# Substitutions in a minibinder against a Bifidobacterium DUF4160 protein

The target is a DUF4160 domain-containing protein from Bifidobacterium.

Target sequence: MPEICRFNGIRITMNFADHAPPHIHAEYAGHNATYDLSGNSIGAQPLPKRQHTMVVRWISRRRDELHHAWLAASNYSNPGMIEP

Starting binder: SRRERRREGRRIFRRYMRKAERLMRKAQREFARRPDRSILDRFTRDFYRVIKEMRDEFESRGLDRDDFKEFTKELIDEYYRGVRDLRRRLRRQ

A model of the two together, with the target as the first chain:
Amino acid sequence: MPEICRFNGIRITMNFADHAPPHIHAEYAGHNATYDLSGNSIGAQPLPKRQHTMVVRWISRRRDELHHAWLAASNYSNPGMIEP
Amino acid sequence: SRRERRREGRRIFRRYMRKAERLMRKAQREFARRPDRSILDRFTRDFYRVIKEMRDEFESRGLDRDDFKEFTKELIDEYYRGVRDLRRRLRRQ
């Protein structure tokens, strides 16, 4: 899965799934979580509290860039990097 | 023929581009009256639907996937330019 951002030990990747709503994957110190582009954790567990908060704030700050990346990744190319 | 399929694909793409342009103009008019992030969020949701509808039509007609990718790049570039313009106006509020 292409990496689109990395900050504070958190790795953000974007999966090109045709049937899924727009989302990202976040990894920190062996923890893995999935978030929609509104900042909601999808699935069993979010990242640990501190990192969860950082990711949610980042998603809010970069929401338009994330939608652009998802549209690109889903239709014609890799998403590229997004600023922290 | 390949050429005929590409012509059909371009005709369909032009229809969806006009639809996206109408959505952008609507968002711009609403934004001029009341700048609000919710207008941008709605425009984004509507644009996702435009892309899905165009993809579905290309698939149902058996049109070329490379043509689809080429045409959607133009649509998405236009969408993002519009989003950046409206977002910049929000920061001035």

Every structure and outcome here is a computational prediction, and none has been confirmed by experiment.

## I76Y

Ile76, in the binder's third helix, rests against the target's Leu71, Asn75 and Tyr76. What happens when it becomes tyrosine?

Result: The mutant underperforms badly in silico, with no reliable placement on the target. A large aromatic ring may not fit where the compact isoleucine sits. The starting design remains the running best.

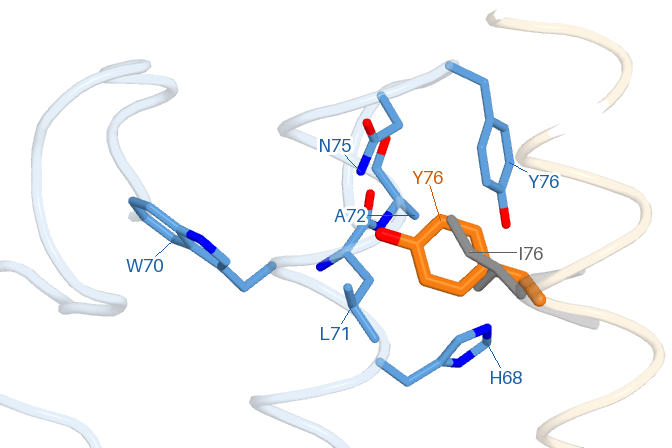
I76Y overlaid on the earlier pose near target Leu71, Asn75 and Tyr76, with the old side chain gray, the new one orange and target residues blue. Here and below, any dashes link polar atoms that lie close in one sampled model; the text goes by what most predictions agree on, which may be fewer bonds.

## Y80M

One turn along, the binder's Tyr80 lies against target His68. How does a flexible methionine compare?

Result: Y80M is predicted to be severely damaging and is dropped. The complex becomes uncertain, perhaps because methionine lacks a flat ring to lay against the histidine.

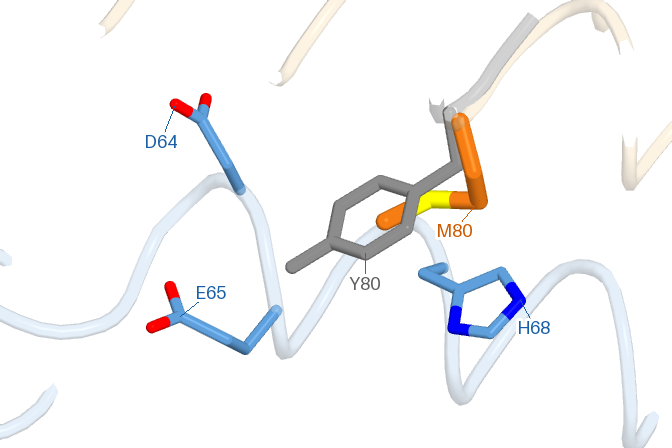
Y80M beside target Asp64, Glu65 and His68.

## T72A and I76R

In helix 3, the binder's Thr72 only grazes target Asn75, while Ile76 meets target Leu71, Asn75 and Tyr76. What follows from shortening the first to alanine and making the second arginine?

Result: The pair comes out far behind in the prediction, without a dependable binding mode. A charge beside the target's leucine is a plausible cause, although this mutant cannot separate the substitutions. Neither is kept.

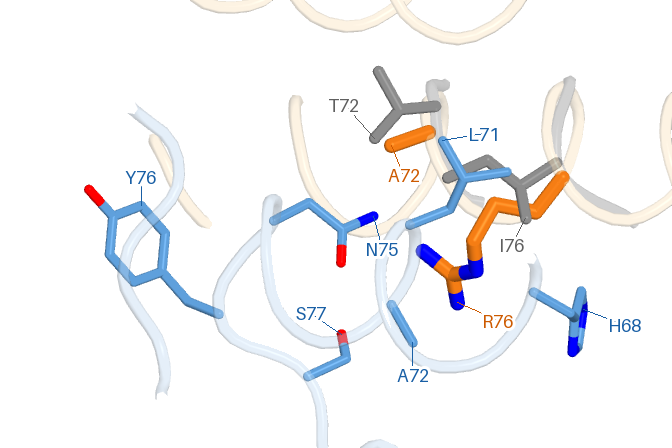
I76R and T72A near target Leu71, Asn75 and Tyr76.

## L40M and F47W

In the binder's second helix, Leu40 brushes target Asp64 and Phe47 leans on target Leu71. What do methionine and the larger tryptophan do in their places?

Result: Together they are computed to be highly unfavorable, and both are discarded. No trustworthy complex emerges. Tryptophan could crowd the target's Leu71, but a contribution from methionine cannot be excluded.

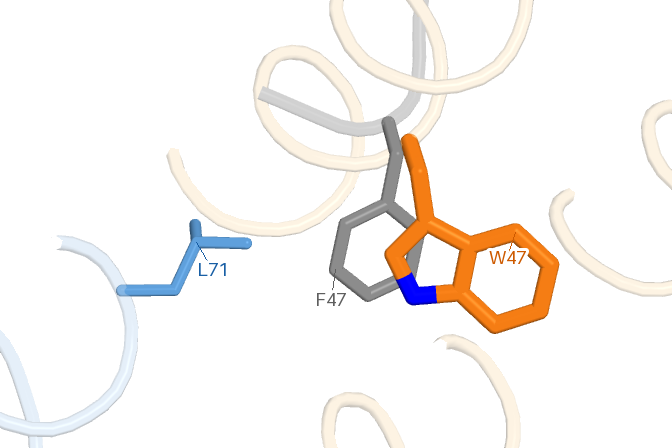
F47W superimposed on the earlier pose beside target Leu71.

## L40M and R87K

Binder Leu40, marginally in contact with target Asp64, again becomes methionine. Arg87 in helix 3, which lies against that aspartate and forms salt bridges with it and target Glu65, becomes lysine. How does this combination fare?

Result: It is predicted to weaken binding greatly, leaving the binder's position unresolved. Lysine keeps the charge but may span the acidic pair less well than arginine's broad guanidinium group. L40M is never tested alone, so the cause stays open. The running best is unchanged.

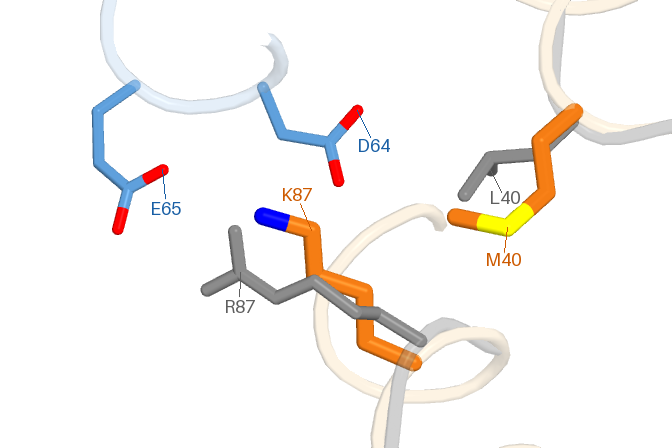
R87K and L40M laid onto the earlier pose near target Asp64 and Glu65.

## I76R

Here the binder's Ile76, next to target Leu71, Asn75 and Tyr76, becomes arginine while Thr72 stays. What does this substitution do alone?

Result: The mutant falls far behind in the prediction, has no credible pose and is set aside. I76R is therefore enough to cause a loss without T72A. As with tyrosine, a bigger, more polar side chain seems ill suited to this spot.

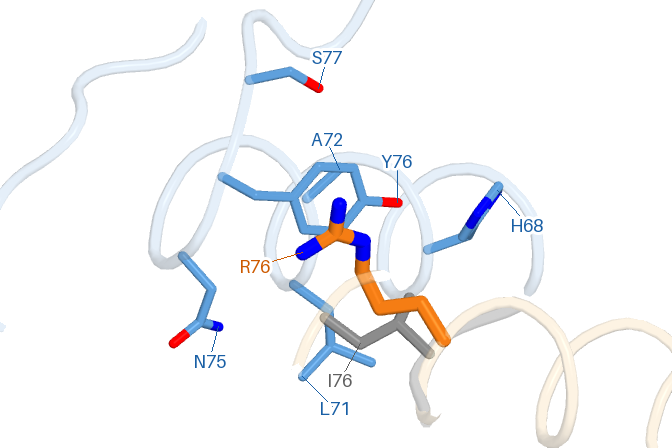
I76R placed on the earlier pose among target Leu71, Asn75 and Tyr76.

## I51V and F68W

Binder Ile51 in helix 2 lightly touches target Leu71 and Asn75, and Phe68 in helix 3 skims the same asparagine. What if the first shrinks to valine and the second grows to tryptophan?

Result: The double mutant underperforms by a wide margin in silico and is not kept. Its docking is uncertain, and such faint original contacts do not explain the loss. Either substitution might disturb how the binder's helices fit together.

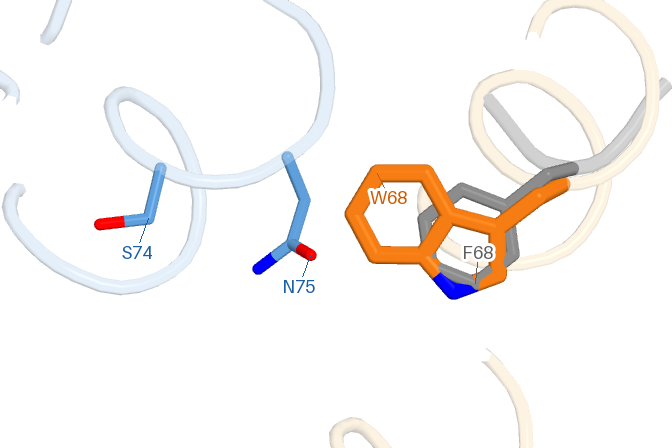
F68W overlaid on the earlier pose near target Ser74 and Asn75.

## Y48S and Y79V

The binder's Tyr48, in helix 2, nestles against target Pro22, His67, Trp70 and Leu71 and hydrogen-bonds to His67. Tyr79, in helix 3, also contacts Leu71. What is the effect of serine at 48 and valine at 79?

Result: The mutant comes out behind in the prediction, so the starting design stays. The binder shifts: Ser48 hydrogen-bonds to target Asn75, and Val79 scarcely reaches Leu71. Binder Ile51 and Ile76 gain contacts with target Asn75 and Ala72, respectively, and binder Asp77 hydrogen-bonds to target His68. However, binder Arg37 and Asp41 lose their salt bridges to target Asp64 and Arg63. The new contacts apparently cannot replace those bridges and the two rings.

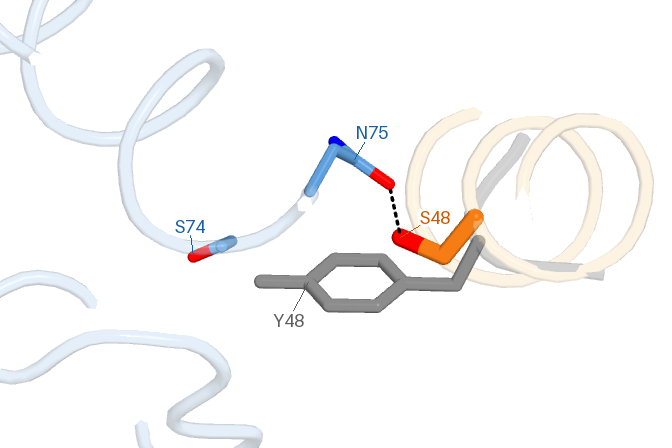
Y48S near target Ser74 and Asn75, with the old binder laid onto the new pose.

## K73I

Lys73, in the binder's third helix, lies along Tyr76 in a target loop. How does an uncharged, branched isoleucine perform there?

Result: K73I is computed to be very unfavorable, yields no convincing complex and is abandoned. Lysine's long, flexible chain and positive charge may suit the aromatic ring better than a short hydrophobic group does.

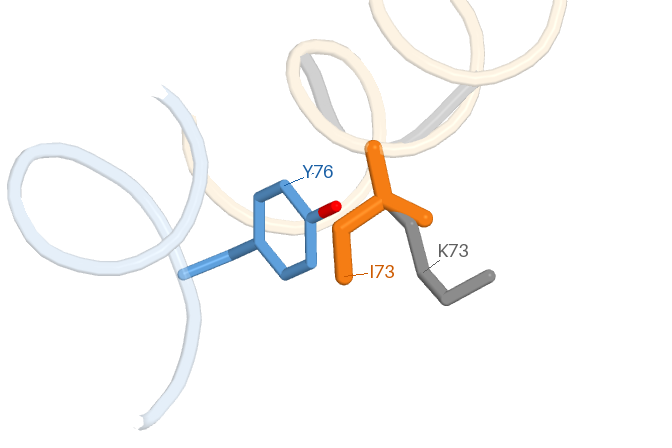
K73I superimposed on the earlier pose next to target Tyr76.

## K69R and Y80F

In helix 3, binder Lys69 contacts target Tyr76, and binder Tyr80 contacts target His68. What comes of changing the lysine to arginine and removing the tyrosine's hydroxyl?

Result: This mutant outperforms the starting design in silico and becomes the running best, carrying both substitutions forward. Arg69 keeps the contact with target Tyr76, while Phe80 now meets target His67 and Leu71 as well as His68. Elsewhere, binder Ile51 settles on target Leu71, Phe68 settles on target Asn75, and Asp77 hydrogen-bonds to target His68, although binder Tyr79 leaves Leu71. A less polar ring may seat more snugly, but neither substitution can be credited alone.

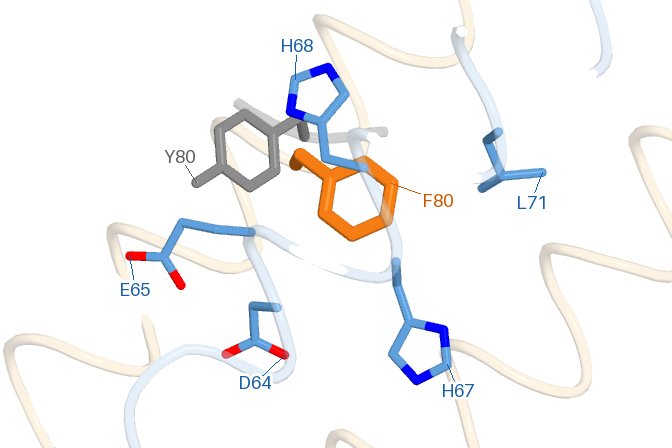
Y80F among target His67, His68 and Leu71.

## I76R with Arg69 and Phe80 in place

In the new running best, binder Ile76 touches target Leu71 and Tyr76. How does arginine behave in this setting?

Result: Once more, I76R is predicted to be severely damaging, and isoleucine stays. The binder finds no well-defined position, which suggests that the same mismatch of size and charge persists.

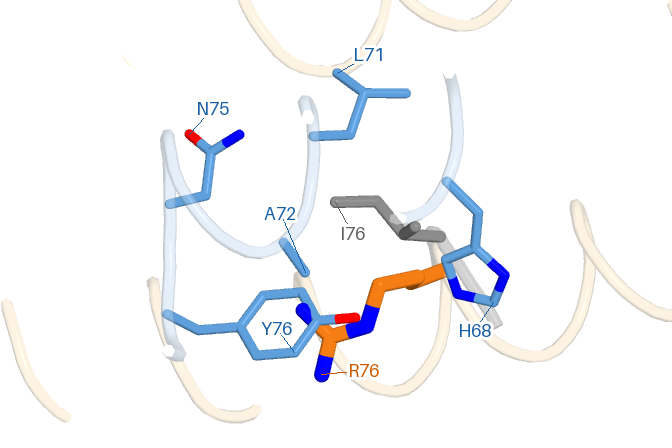
I76R laid onto the earlier pose near target Leu71 and Tyr76.

## F80L

The binder's Phe80 sits against target His67, His68 and Leu71. What happens with leucine, which is hydrophobic but not aromatic?

Result: The prediction puts F80L far behind the running best, which stands. No reliable complex forms. Taken with the methionine mutant, this suggests that the site needs a ring's broad face as well as hydrophobicity.

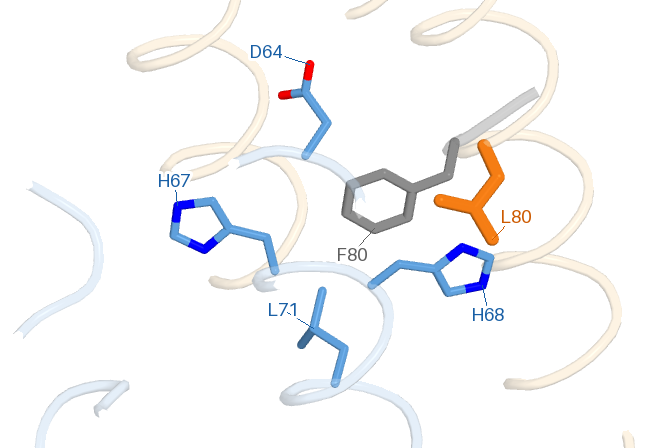
F80L overlaid on the earlier pose beside target His67, His68 and Leu71.

## F80E

Glutamate can accept hydrogen bonds from histidine. What does it do in place of binder Phe80, against target His67, His68 and Leu71?

Result: F80E is predicted to weaken binding sharply and is rejected. With the pose uncertain, no new hydrogen bond can be assigned. The ring is again missing, and a carboxylate is probably unwelcome near the target's Leu71 and acidic Asp64.

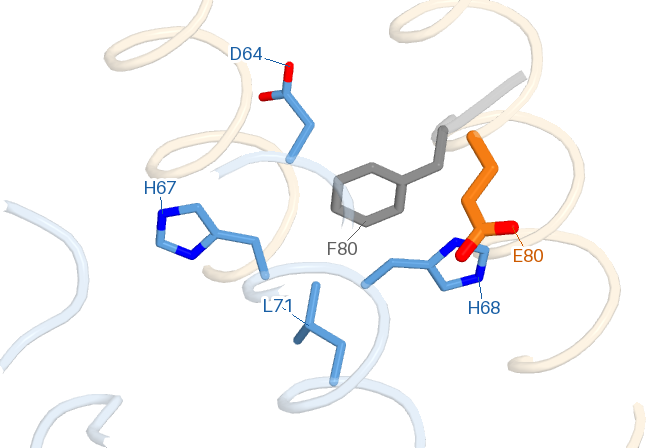
F80E placed on the earlier pose near target Asp64, His67, His68 and Leu71.

## T44L and K73L

Binder Thr44 in helix 2 abuts target His67, and Lys73 in helix 3 contacts target Tyr76. How does leucine at both positions fare?

Result: The mutant underperforms heavily in silico, lacks a settled pose and goes no further. Losing Lys73 may matter, as it does with K73I, or the bulkier Leu44 may crowd the target's histidine.

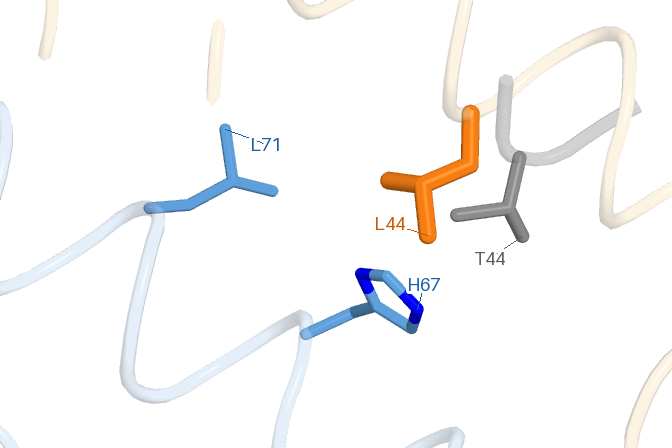
T44L beside target His67 and Leu71.

## I76L and R87L

Binder Ile76 contacts target Leu71 and Tyr76, while Arg87 forms salt bridges with target Asp64 and Glu65. What if both helix 3 residues become leucine?

Result: The combination is computed to be strongly unfavorable, with no dependable placement, and the running best holds. Leucine cannot form salt bridges, which could account for the loss. Its different branching at position 76 may also matter, but that is not tested alone.

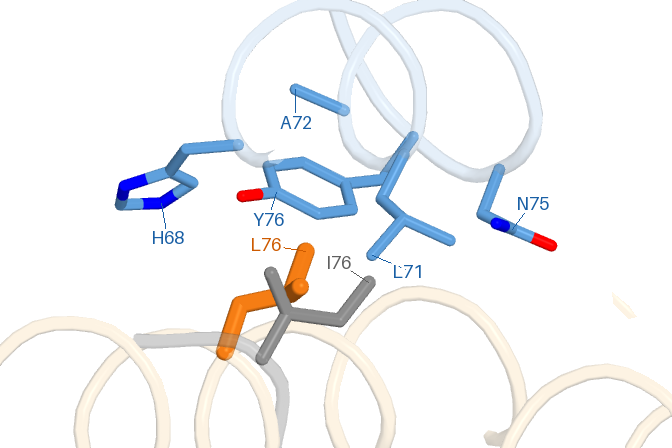
I76L superimposed on the earlier pose near target Leu71, Asn75 and Tyr76.

## R84Y

Arg84, one turn beyond Phe80 in the binder's third helix, has no persistent contact with the target. What does tyrosine do here?

Result: R84Y is predicted to be advantageous and joins K69R and Y80F in the running best. Tyr84 lies against target Asp64 and Glu65 and hydrogen-bonds to target His68. The gain probably comes from a rigid ring that covers new surface while presenting a hydroxyl to the histidine.

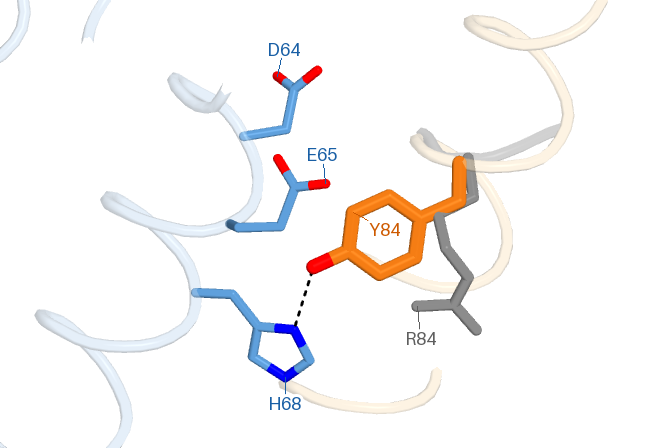
R84Y beside target Asp64, Glu65 and His68.

## F68N

The binder's Phe68, in helix 3, now rests on target Asn75. What is the effect of a small, polar asparagine?

Result: The mutant comes out far behind in the prediction, so Phe68 stays. Asn68 makes no lasting target contact. Binder Arg69 gains a backbone hydrogen bond with target Asn75, and Tyr79 returns to target Leu71. However, binder Phe47, Asp77 and Phe80 lose their respective contacts with target Leu71, His68 and His67. These distant losses suggest that Phe68 helps position the helices, a role that may also leave little room for tryptophan.

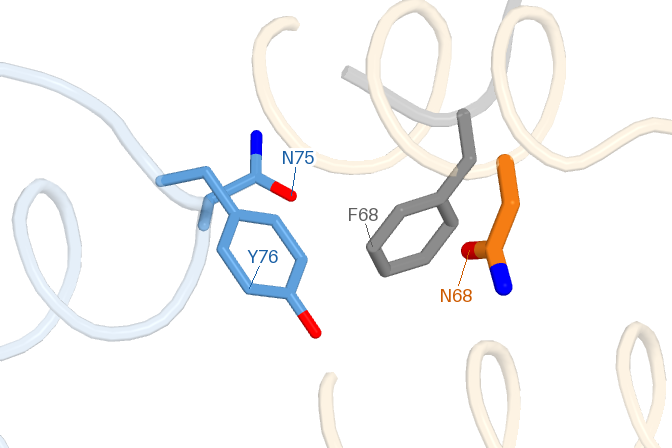
F68N near target Asn75 and Tyr76.

## The final design and what the target wants

The best design overall carries K69R, Y80F and R84Y. It far outperforms the starting binder in silico, and its interface is predicted with confidence.

Final binder: SRRERRREGRRIFRRYMRKAERLMRKAQREFARRPDRSILDRFTRDFYRVIKEMRDEFESRGLDRDDFREFTKELIDEYFRGVYDLRRRLRRQ

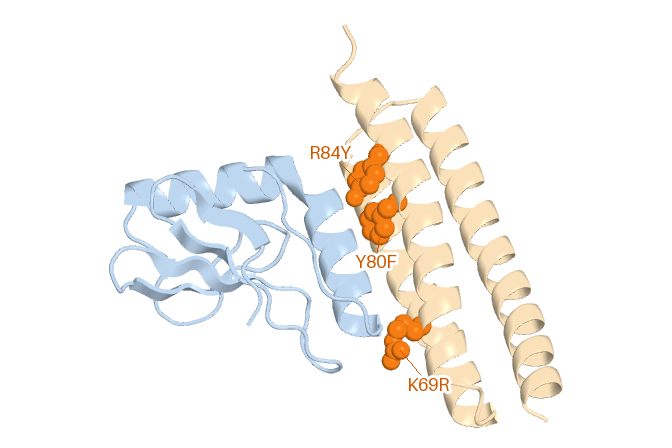
The whole final complex, with the target pale blue, the binder pale orange and side chains that differ from the start as orange spheres.

The predictions favor a hydrophobic cluster around the target's Leu71, supplied by binder Phe47, Tyr48, Ile51, Ile76 and Phe80. Position 76 does best with compact isoleucine, and position 80 with an aromatic ring. The target's histidines also take polar partners: binder Tyr48 hydrogen-bonds to His67, and Asp77 and Tyr84 to His68.

At one end of the site, the models favor complementary charges, with binder Arg87 facing target Asp64 and Glu65, Arg37 facing Asp64, and Asp41 facing target Arg63. At the other, they favor binder Phe68 against target Asn75 and long, basic side chains at 69 and 73 near target Tyr76, although Lys73 makes no steady contact in the final model.

The predictions argue against tyrosine or arginine at binder position 76, nonaromatic residues at 80, isoleucine at 73 and asparagine at 68. Replacing Tyr48, Phe47 or Arg87 also looks risky, though that evidence comes only from double mutants.